Biochemist: What are we starting from?

The target, glycine reductase complex component B subunit gamma from the Terrabacteria group, possibly a single domain of it: MNIVLIFDQGLAGAGGKSNPNVGLTAVKGGIGSALMMESHLDKIGAKVAATLYCGNEYFLNNQEEVVTKMTAMVKKVKPDFVVCGPCFNFPDYAKMAAMISAFILEKTDIKSCAMMSVENGETIADYKDKTPIVKMPKKGGTGLNDSFSDLCDLIKATVEASGDLESIKERVCY

The starting design, a 79-residue minibinder: NEDEIIVLDEEQAKETLKELEKLFENDPEKLMIAVAVFGKLKRSKKQFTKNDFLKQIKKDYGNDLYKAYKEAKKEVESR

Computed backbone of the complex, before any changes:
């Protein structure tokens, strides 16, 4: 099972606060924060085939371009599932993740979700009916590893077309 | 020997990730940012020290994350 990750510059390890304008970049395999996610993905037989990222400011200034080009890159990779996140409480990344995930589901046969914390209330309200949005800890909260386990439950159920998919979505998504 | 950690293989990388998880167990965003910096160094270098890691944290994210890491480490070591 092949996964594509959609990151901002921070999770990609591409400079954090010092590099918010980095352009659209595709890298083979997992980078940056993917190291922590890969231990969970391994448990369901999933591997990160590619990581796609851009800066938060680059997204803000080029929203339609980012969504369209990220989706085109995803189509070239042909993954089994796309994970747009984990966004935490970062509103620009959360908006990008929700927009890309929803667009992938609308325009392609590729499966996708977003993942963000409850602080992103506007984005969650706008997109929860357009794409699955996996819950994760709010700022200062605990249970990040449990949230990655929940993400993996959703991925596995989605890719395997499990009869439990809707009950899993109800448990792990907004 | 030294207090220095050298990332030479997958086992040492897993041990470092577990240490970061303990240090930031109540701060998931800082944990994932610290993991992002560790992943950056691991991809670009076969070996690096804790000092290299701390310098990169300070360079990319400033003093706040650097201080948080050092304070968390003192807290754990004082137990």
């Amino acid at each position: 099972m092949n996964i594509v990750l959609i990151f901002d510059q921070g999770l990609a390890g591409a400079g954090g606060k010092s590099n918010p304008n980095v352009g659209l970049t595709a890298v083979k395999g997992g980078i940056g924060s993917a190291l922590m996610m890969e231990s969970h993905l391994d448990k369901i037989g999933a591997k990160v085939a590619a990581t796609l990222y851009c800066g938060n400011e680059y997204f803000l200034n080029n929203q339609e371009e980012v969504v369209t080009k990220m989706t085109a890159m995803v189509k070239k990779v042909k993954p089994d599932f796309v994970v747009c996140g984990p966004c935490f409480n970062f509103p620009d990344y959360a908006k990008m993740a929700a927009m890309i995930s929803a667009f992938i589901l609308e325009k392609t046969d590729i499966k996708s979700c977003a993942m963000m914390s409850v602080e992103n209330g506007e984005t969650i309200a706008d997109y929860k009916d357009k794409t699955p949005i996996v819950k994760m800890p709010k700022k200062g909260g605990t249970g990040l590893n449990d949230s990655f386990s929940d993400l993996c439950d959703l991925i596995k159920a989605t890719v395997e077309a499990s009869g439990d998919l809707e009950s899993i979505k109800e448990r792990v998504c907004y | 020997n030294e207090d220095e950690i050298i990332v030479l293989d997958e086992e040492q990388a897993k041990e470092t990730l577990k240490e970061l998880e303990k240090l930031f167990e109540n701060d998931p965003e800082k944990l994932m940012i610290a993991v992002a910096v560790f992943g950056k160094l691991k991809r670009s270098k076969k070996q690096f020290t804790k000092n290299d890691f701390l310098k990169q944290i300070k360079k990319d994210y400033g003093n706040d994350l650097y201080k948080a890491y050092k304070e968390a480490k003192k807290e754990v070591e004082s137990r």

Structural biologist: Every structure and outcome here is computed, with no measured affinity behind it. The binder sits mainly on its second helix, where P28, L31, M32, V35 and A36 meet a largely nonpolar target surface that includes L11, M36, F88, L144 and F148. Its first helix adds L17 and E21, and its third puts D60 and Y61 against a glycine-rich target loop. I will call the best design at each stage the parent.

Biochemist: How does N1D compare with the parent in affinity?

Structural biologist: It is predicted to match it closely. The binder's first residue makes no steady target contact as either asparagine or aspartate, so the added charge has no obvious partner. The parent stays.

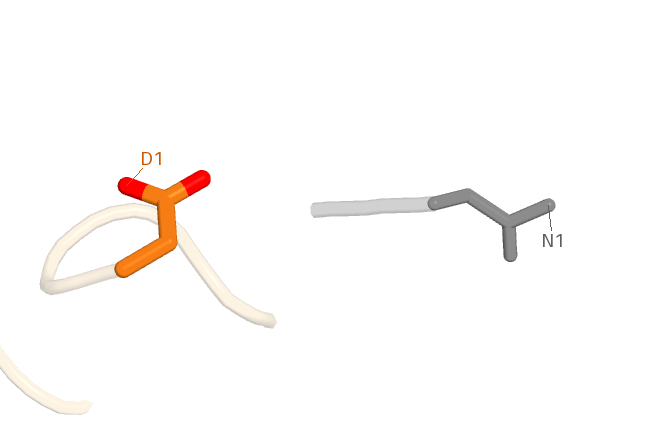
N1D, with the old side chain gray and the new one orange; target residues, blue in these close-ups, are too distant to appear. Each close-up shows one of several predicted models, with close polar atoms joined by dashes; only those that persist from model to model count as bonds in the text.

Biochemist: A colleague thinks the mutant with E21Y and K42Q binds more poorly. Is that true?

Structural biologist: Yes, by prediction, so we keep neither. In the parent, E21 lies against target M36 and hydrogen-bonds to N145, while K42 rests on target L35. The mutant has no reliable pose. Tyrosine may be too bulky to replace the glutamate, but either mutation could be responsible.

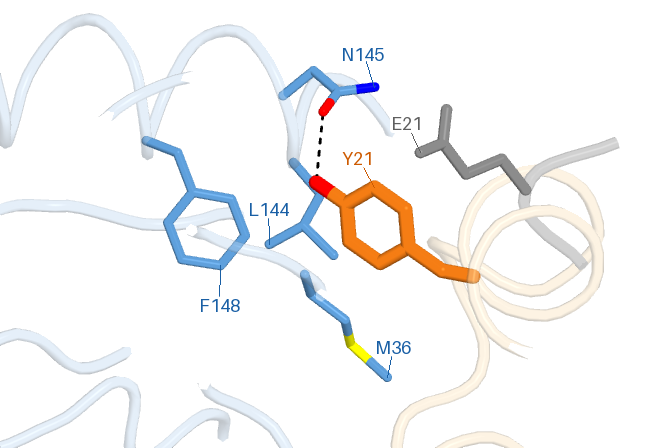
E21Y with target M36, L144, N145 and F148.

Biochemist: If D60V were the only difference, would binding stay the same?

Structural biologist: No, it is expected to decrease, and the parent stands. D60 sits against target G15, whereas the valine mutant cannot be placed with confidence. A branched, nonpolar side chain probably suits this loop's exposed backbone less well than aspartate does.

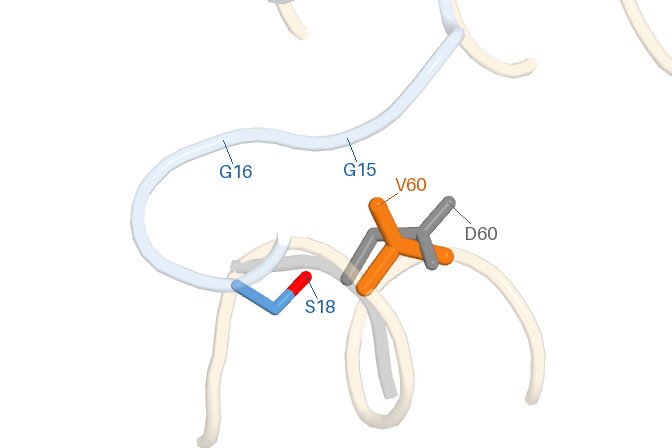
D60V with target G15, G16 and S18.

Biochemist: How does E29D with A36S compare?

Structural biologist: It falls short in the prediction and is dropped. E29 lies against target F88 and K139, which the shorter aspartate only grazes. Serine at 36 keeps alanine's contacts with target L11 and G32, loses S33, and hydrogen-bonds to the G10 backbone. Binder M32 also reaches L11. These gains apparently do not cover the losses, though I cannot divide the blame.

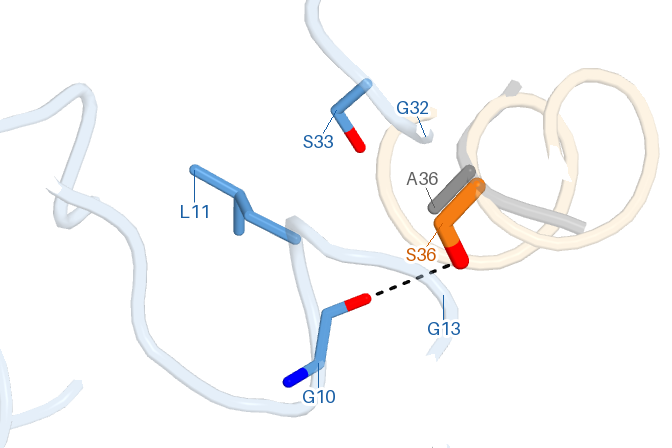
A36S with target G10, L11, G13, G32 and S33.

Biochemist: Is my colleague right that Y61E weakens binding?

Structural biologist: No, it is predicted to bind more strongly, and it becomes the parent. Glutamate keeps tyrosine's contact with target G16 but gives up its hydrogen bond to the G10 backbone. Next door, binder D60 now forms backbone-to-backbone hydrogen bonds with target K17 and S18. Binder M32 gains target L11, while V35 loses S33. I infer that removing the ring lets the two backbones settle together.

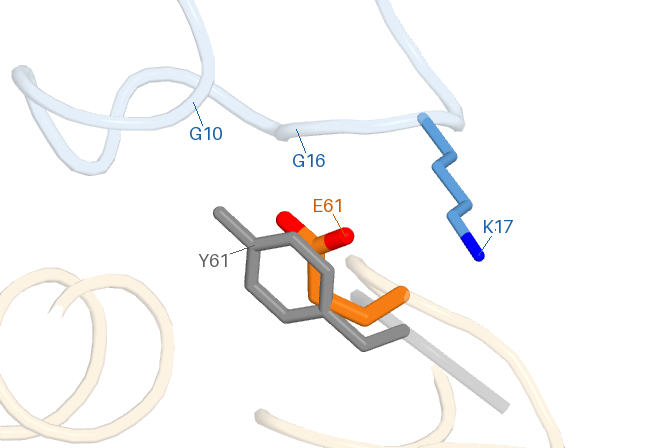
Y61E with target G10, G16 and K17.

Biochemist: With L31I alone, would binding be unchanged?

Structural biologist: No, modelled binding decreases, so leucine stays. Both residues touch target M36. Isoleucine adds L144, and binder V35 regains S33, so the contacts do not explain the decline. One possibility is that branching next to the backbone fits this helix position poorly.

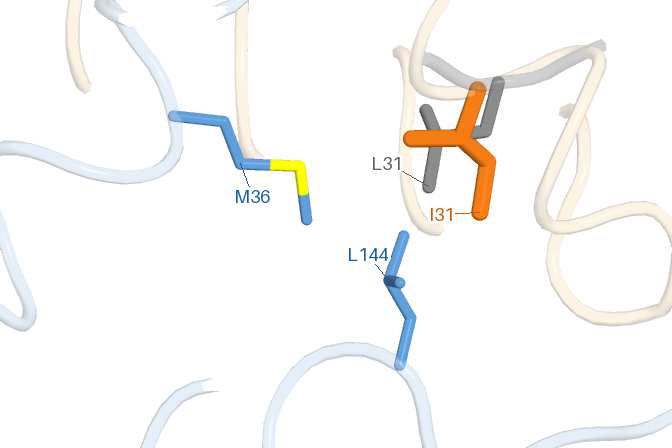
L31I with target M36 and L144.

Biochemist: Where does the combination of L8S, Q12G and N26K stand against the parent?

Structural biologist: It is predicted to outperform it, and all three carry forward. Positions 8 and 12 have no steady target contact before or after, and lysine at 26 only brushes target G140, G141 and T142, as asparagine did. Binder E21 even loses its hydrogen bond to N145, and R43 loses one to the target K28 backbone. The contacts offer no explanation, and no single mutation can take the credit.

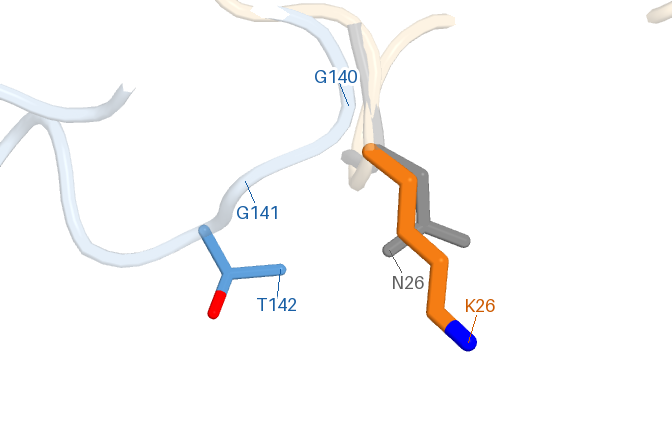
N26K with target G140, G141 and T142.

Biochemist: My colleague expects poorer binding from P28T, F38Y and D60S together. Is that so?

Structural biologist: Yes, the prediction agrees, and the parent is retained. P28 nestles against target F88, G141 and L144, but threonine keeps only L144. Position 38 touches target L35 with either ring. Serine at 60 loses the backbone hydrogen bonds to K17 and S18 and only skims that loop, while binder E61 leaves G16. Two separate patches loosen, and either could matter.

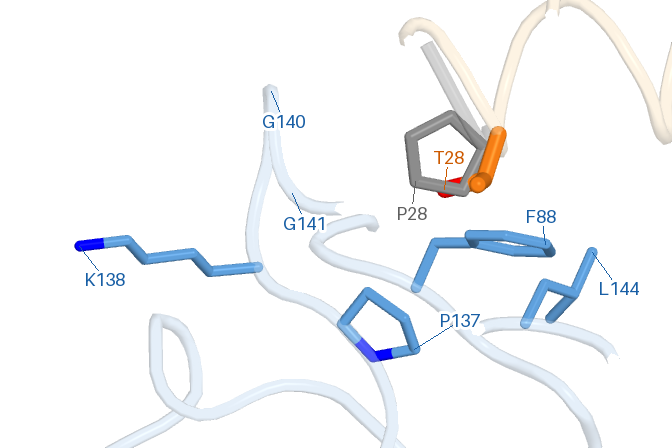
P28T with target F88, P137, K138, G140, G141 and L144.

Biochemist: If T16V and I33L were the only differences, would binding hold steady?

Structural biologist: No, it is expected to increase, making this the new parent. Neither residue at 16 has a steady target contact, and leucine at 33 meets target G10 and F90 just as isoleucine did. Binder E21 recovers its hydrogen bond to N145 and V35 its contact with S33, while M32 loses its backbone hydrogen bond to S33. Both replacements tend to suit helices better than the originals, which might help, but their effects are not separated.

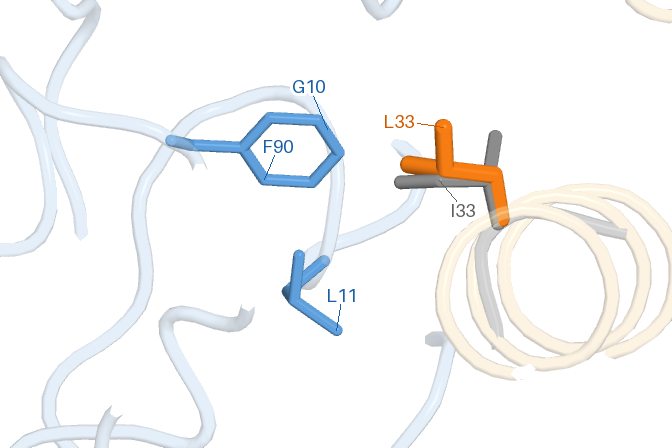
I33L with target G10, L11 and F90.

Biochemist: How does the mutant with E29V, M32R and K42P compare?

Structural biologist: Its predicted binding is far weaker, and it is discarded. In the parent, E29 lies on target F88 and F90, K42 on L35, and M32 among L11, S33, M36, F88, L144 and F148. No dependable pose emerges for the mutant. Arginine would bring charge into a greasy pocket, proline could disrupt the helix, and valine has less reach than glutamate. Any of these might contribute.

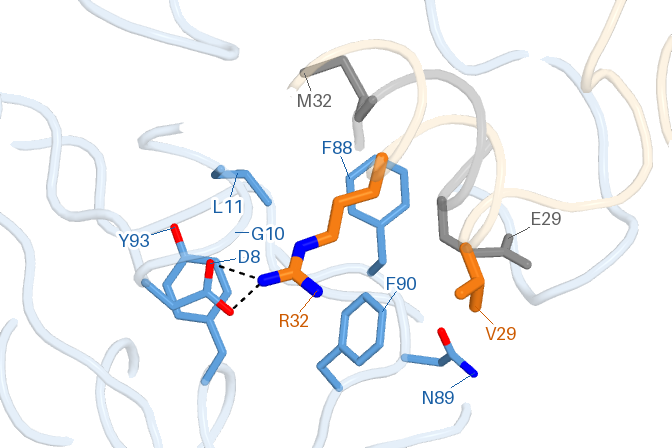
M32R and E29V with target residues including L11, F88, N89 and F90.

Biochemist: Does L31M bind more poorly, as my colleague suspects?

Structural biologist: No, computed binding is comparable, so the parent is unchanged. Methionine touches target M36 as leucine does. Neither branches next to the backbone, which fits the idea that isoleucine's shape was the difficulty.

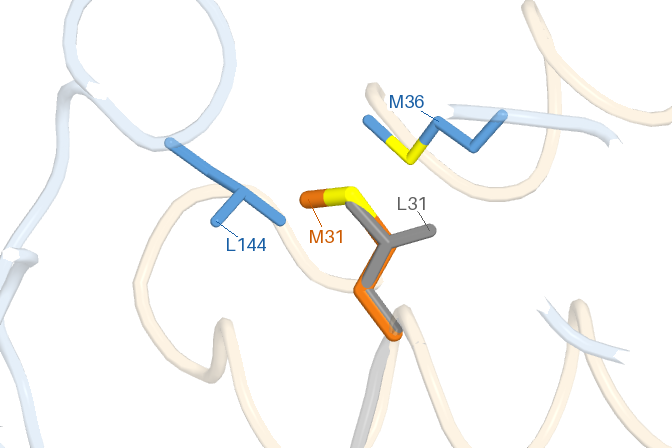
L31M with target M36 and L144.

Biochemist: Would binding remain the same with just N63E?

Structural biologist: Yes, it is predicted to stay about level, and we keep asparagine. This position in the binder's fourth helix has no steady target contact with either side chain.

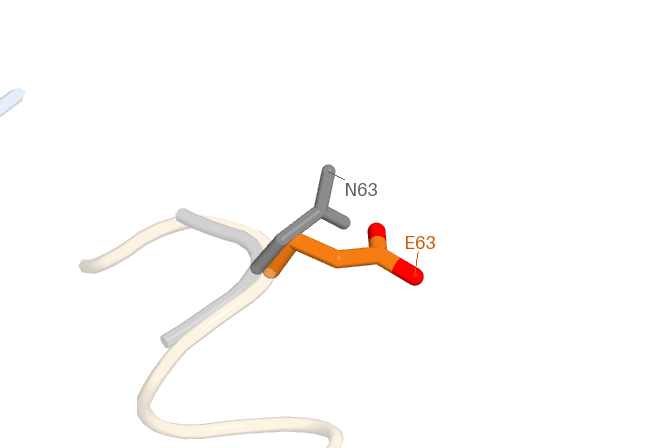
N63E, with no target residue near enough to be drawn.

Biochemist: How does K40R with S78A measure up?

Structural biologist: It closely matches the parent in the prediction and is not adopted. K40 rests against target G13, and arginine hydrogen-bonds to that residue's backbone. Position 78 has no steady contact either way. The new bond may simply replace an equally useful one with water.

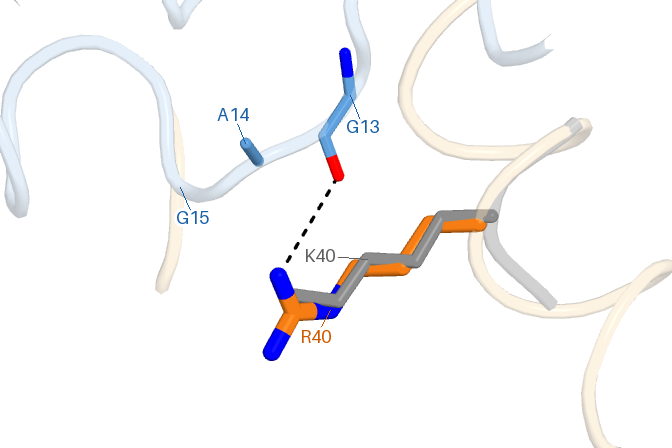
K40R with target G13, A14 and G15.

Biochemist: My colleague thinks L33D with G39A binds more poorly. Do you agree?

Structural biologist: Yes, it is modelled as weaker, so both are left behind. Aspartate loses leucine's contacts with target G10 and F90. Alanine at 39 settles on target G32, which glycine only grazed. Binder M32 regains its backbone hydrogen bond to S33 but loses L11, and both V35 and A36 lose S33. A short, charged side chain seems a poor partner for the F90 ring, although the added methyl at 39 could also shift the helix.

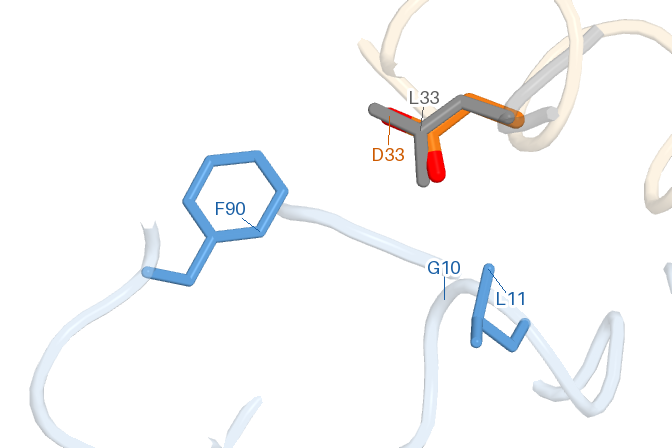
L33D with target G10, L11 and F90.

Biochemist: If only L17I and K40R differed, would binding be the same?

Structural biologist: Yes, about the same by prediction, and the parent stays. Isoleucine at 17 preserves leucine's contact with target L35. Arginine at 40 touches G13 as lysine does, this time without the hydrogen bond, which suggests that bond is marginal.

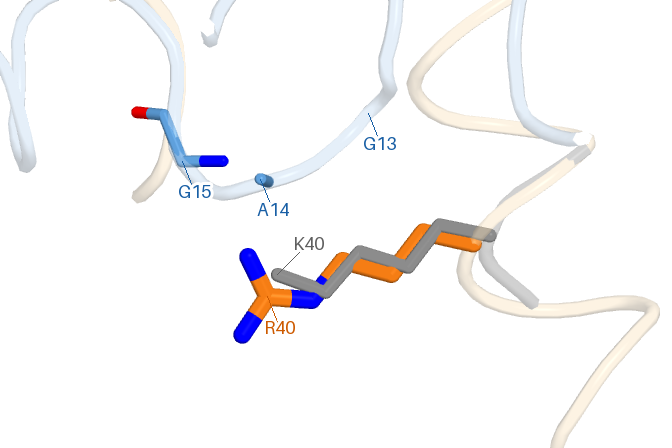
K40R beside target G13, A14 and G15.

Biochemist: Which design is best overall?

Structural biologist: The one carrying L8S, Q12G, T16V, N26K, I33L and Y61E. It is predicted to bind far better than the start, with a confidently modelled interface.

Its sequence is: NEDEIIVSDEEGAKEVLKELEKLFEKDPEKLMLAVAVFGKLKRSKKQFTKNDFLKQIKKDEGNDLYKAYKEAKKEVESR

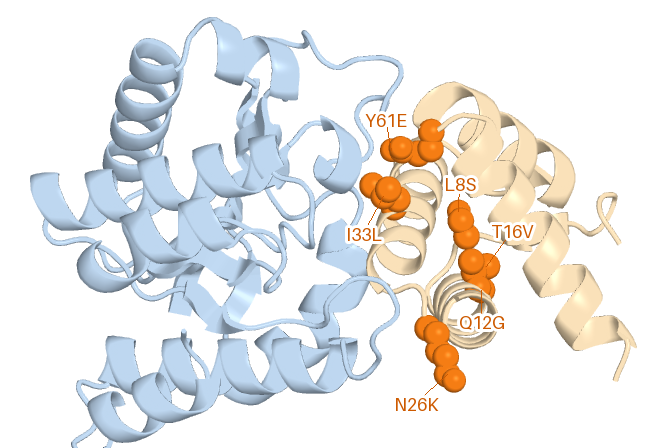
The final complex, with the target pale blue, the binder pale orange and side chains that differ from the start as orange spheres.

Biochemist: So what does this target want from a binder?

Structural biologist: The predictions favor a helix with a nonpolar face, centered on M32 in the pocket lined by target L11, M36, F88, L144 and F148. Around it they favor proline at 28, glutamate's reach at 29, leucine at 33 against target F90, valine at 35 and a small alanine at 36, though those preferences come from combined mutations or, for 35, contacts alone. Position 31 takes leucine or methionine. At the edges, binder L17, F38 and K42 cover target L35, and E21 hydrogen-bonds to N145.

At the glycine-rich loop, they favor aspartate at 60 and glutamate at 61, with the binder backbone bonding to target K17 and S18. Binder D64 adds a salt bridge to K17.

They argue against isoleucine at 31 and valine at 60 and, less directly, against charge at 32 or 33 and proline at 42. An extra contact or hydrogen bond is not enough by itself to improve predicted binding.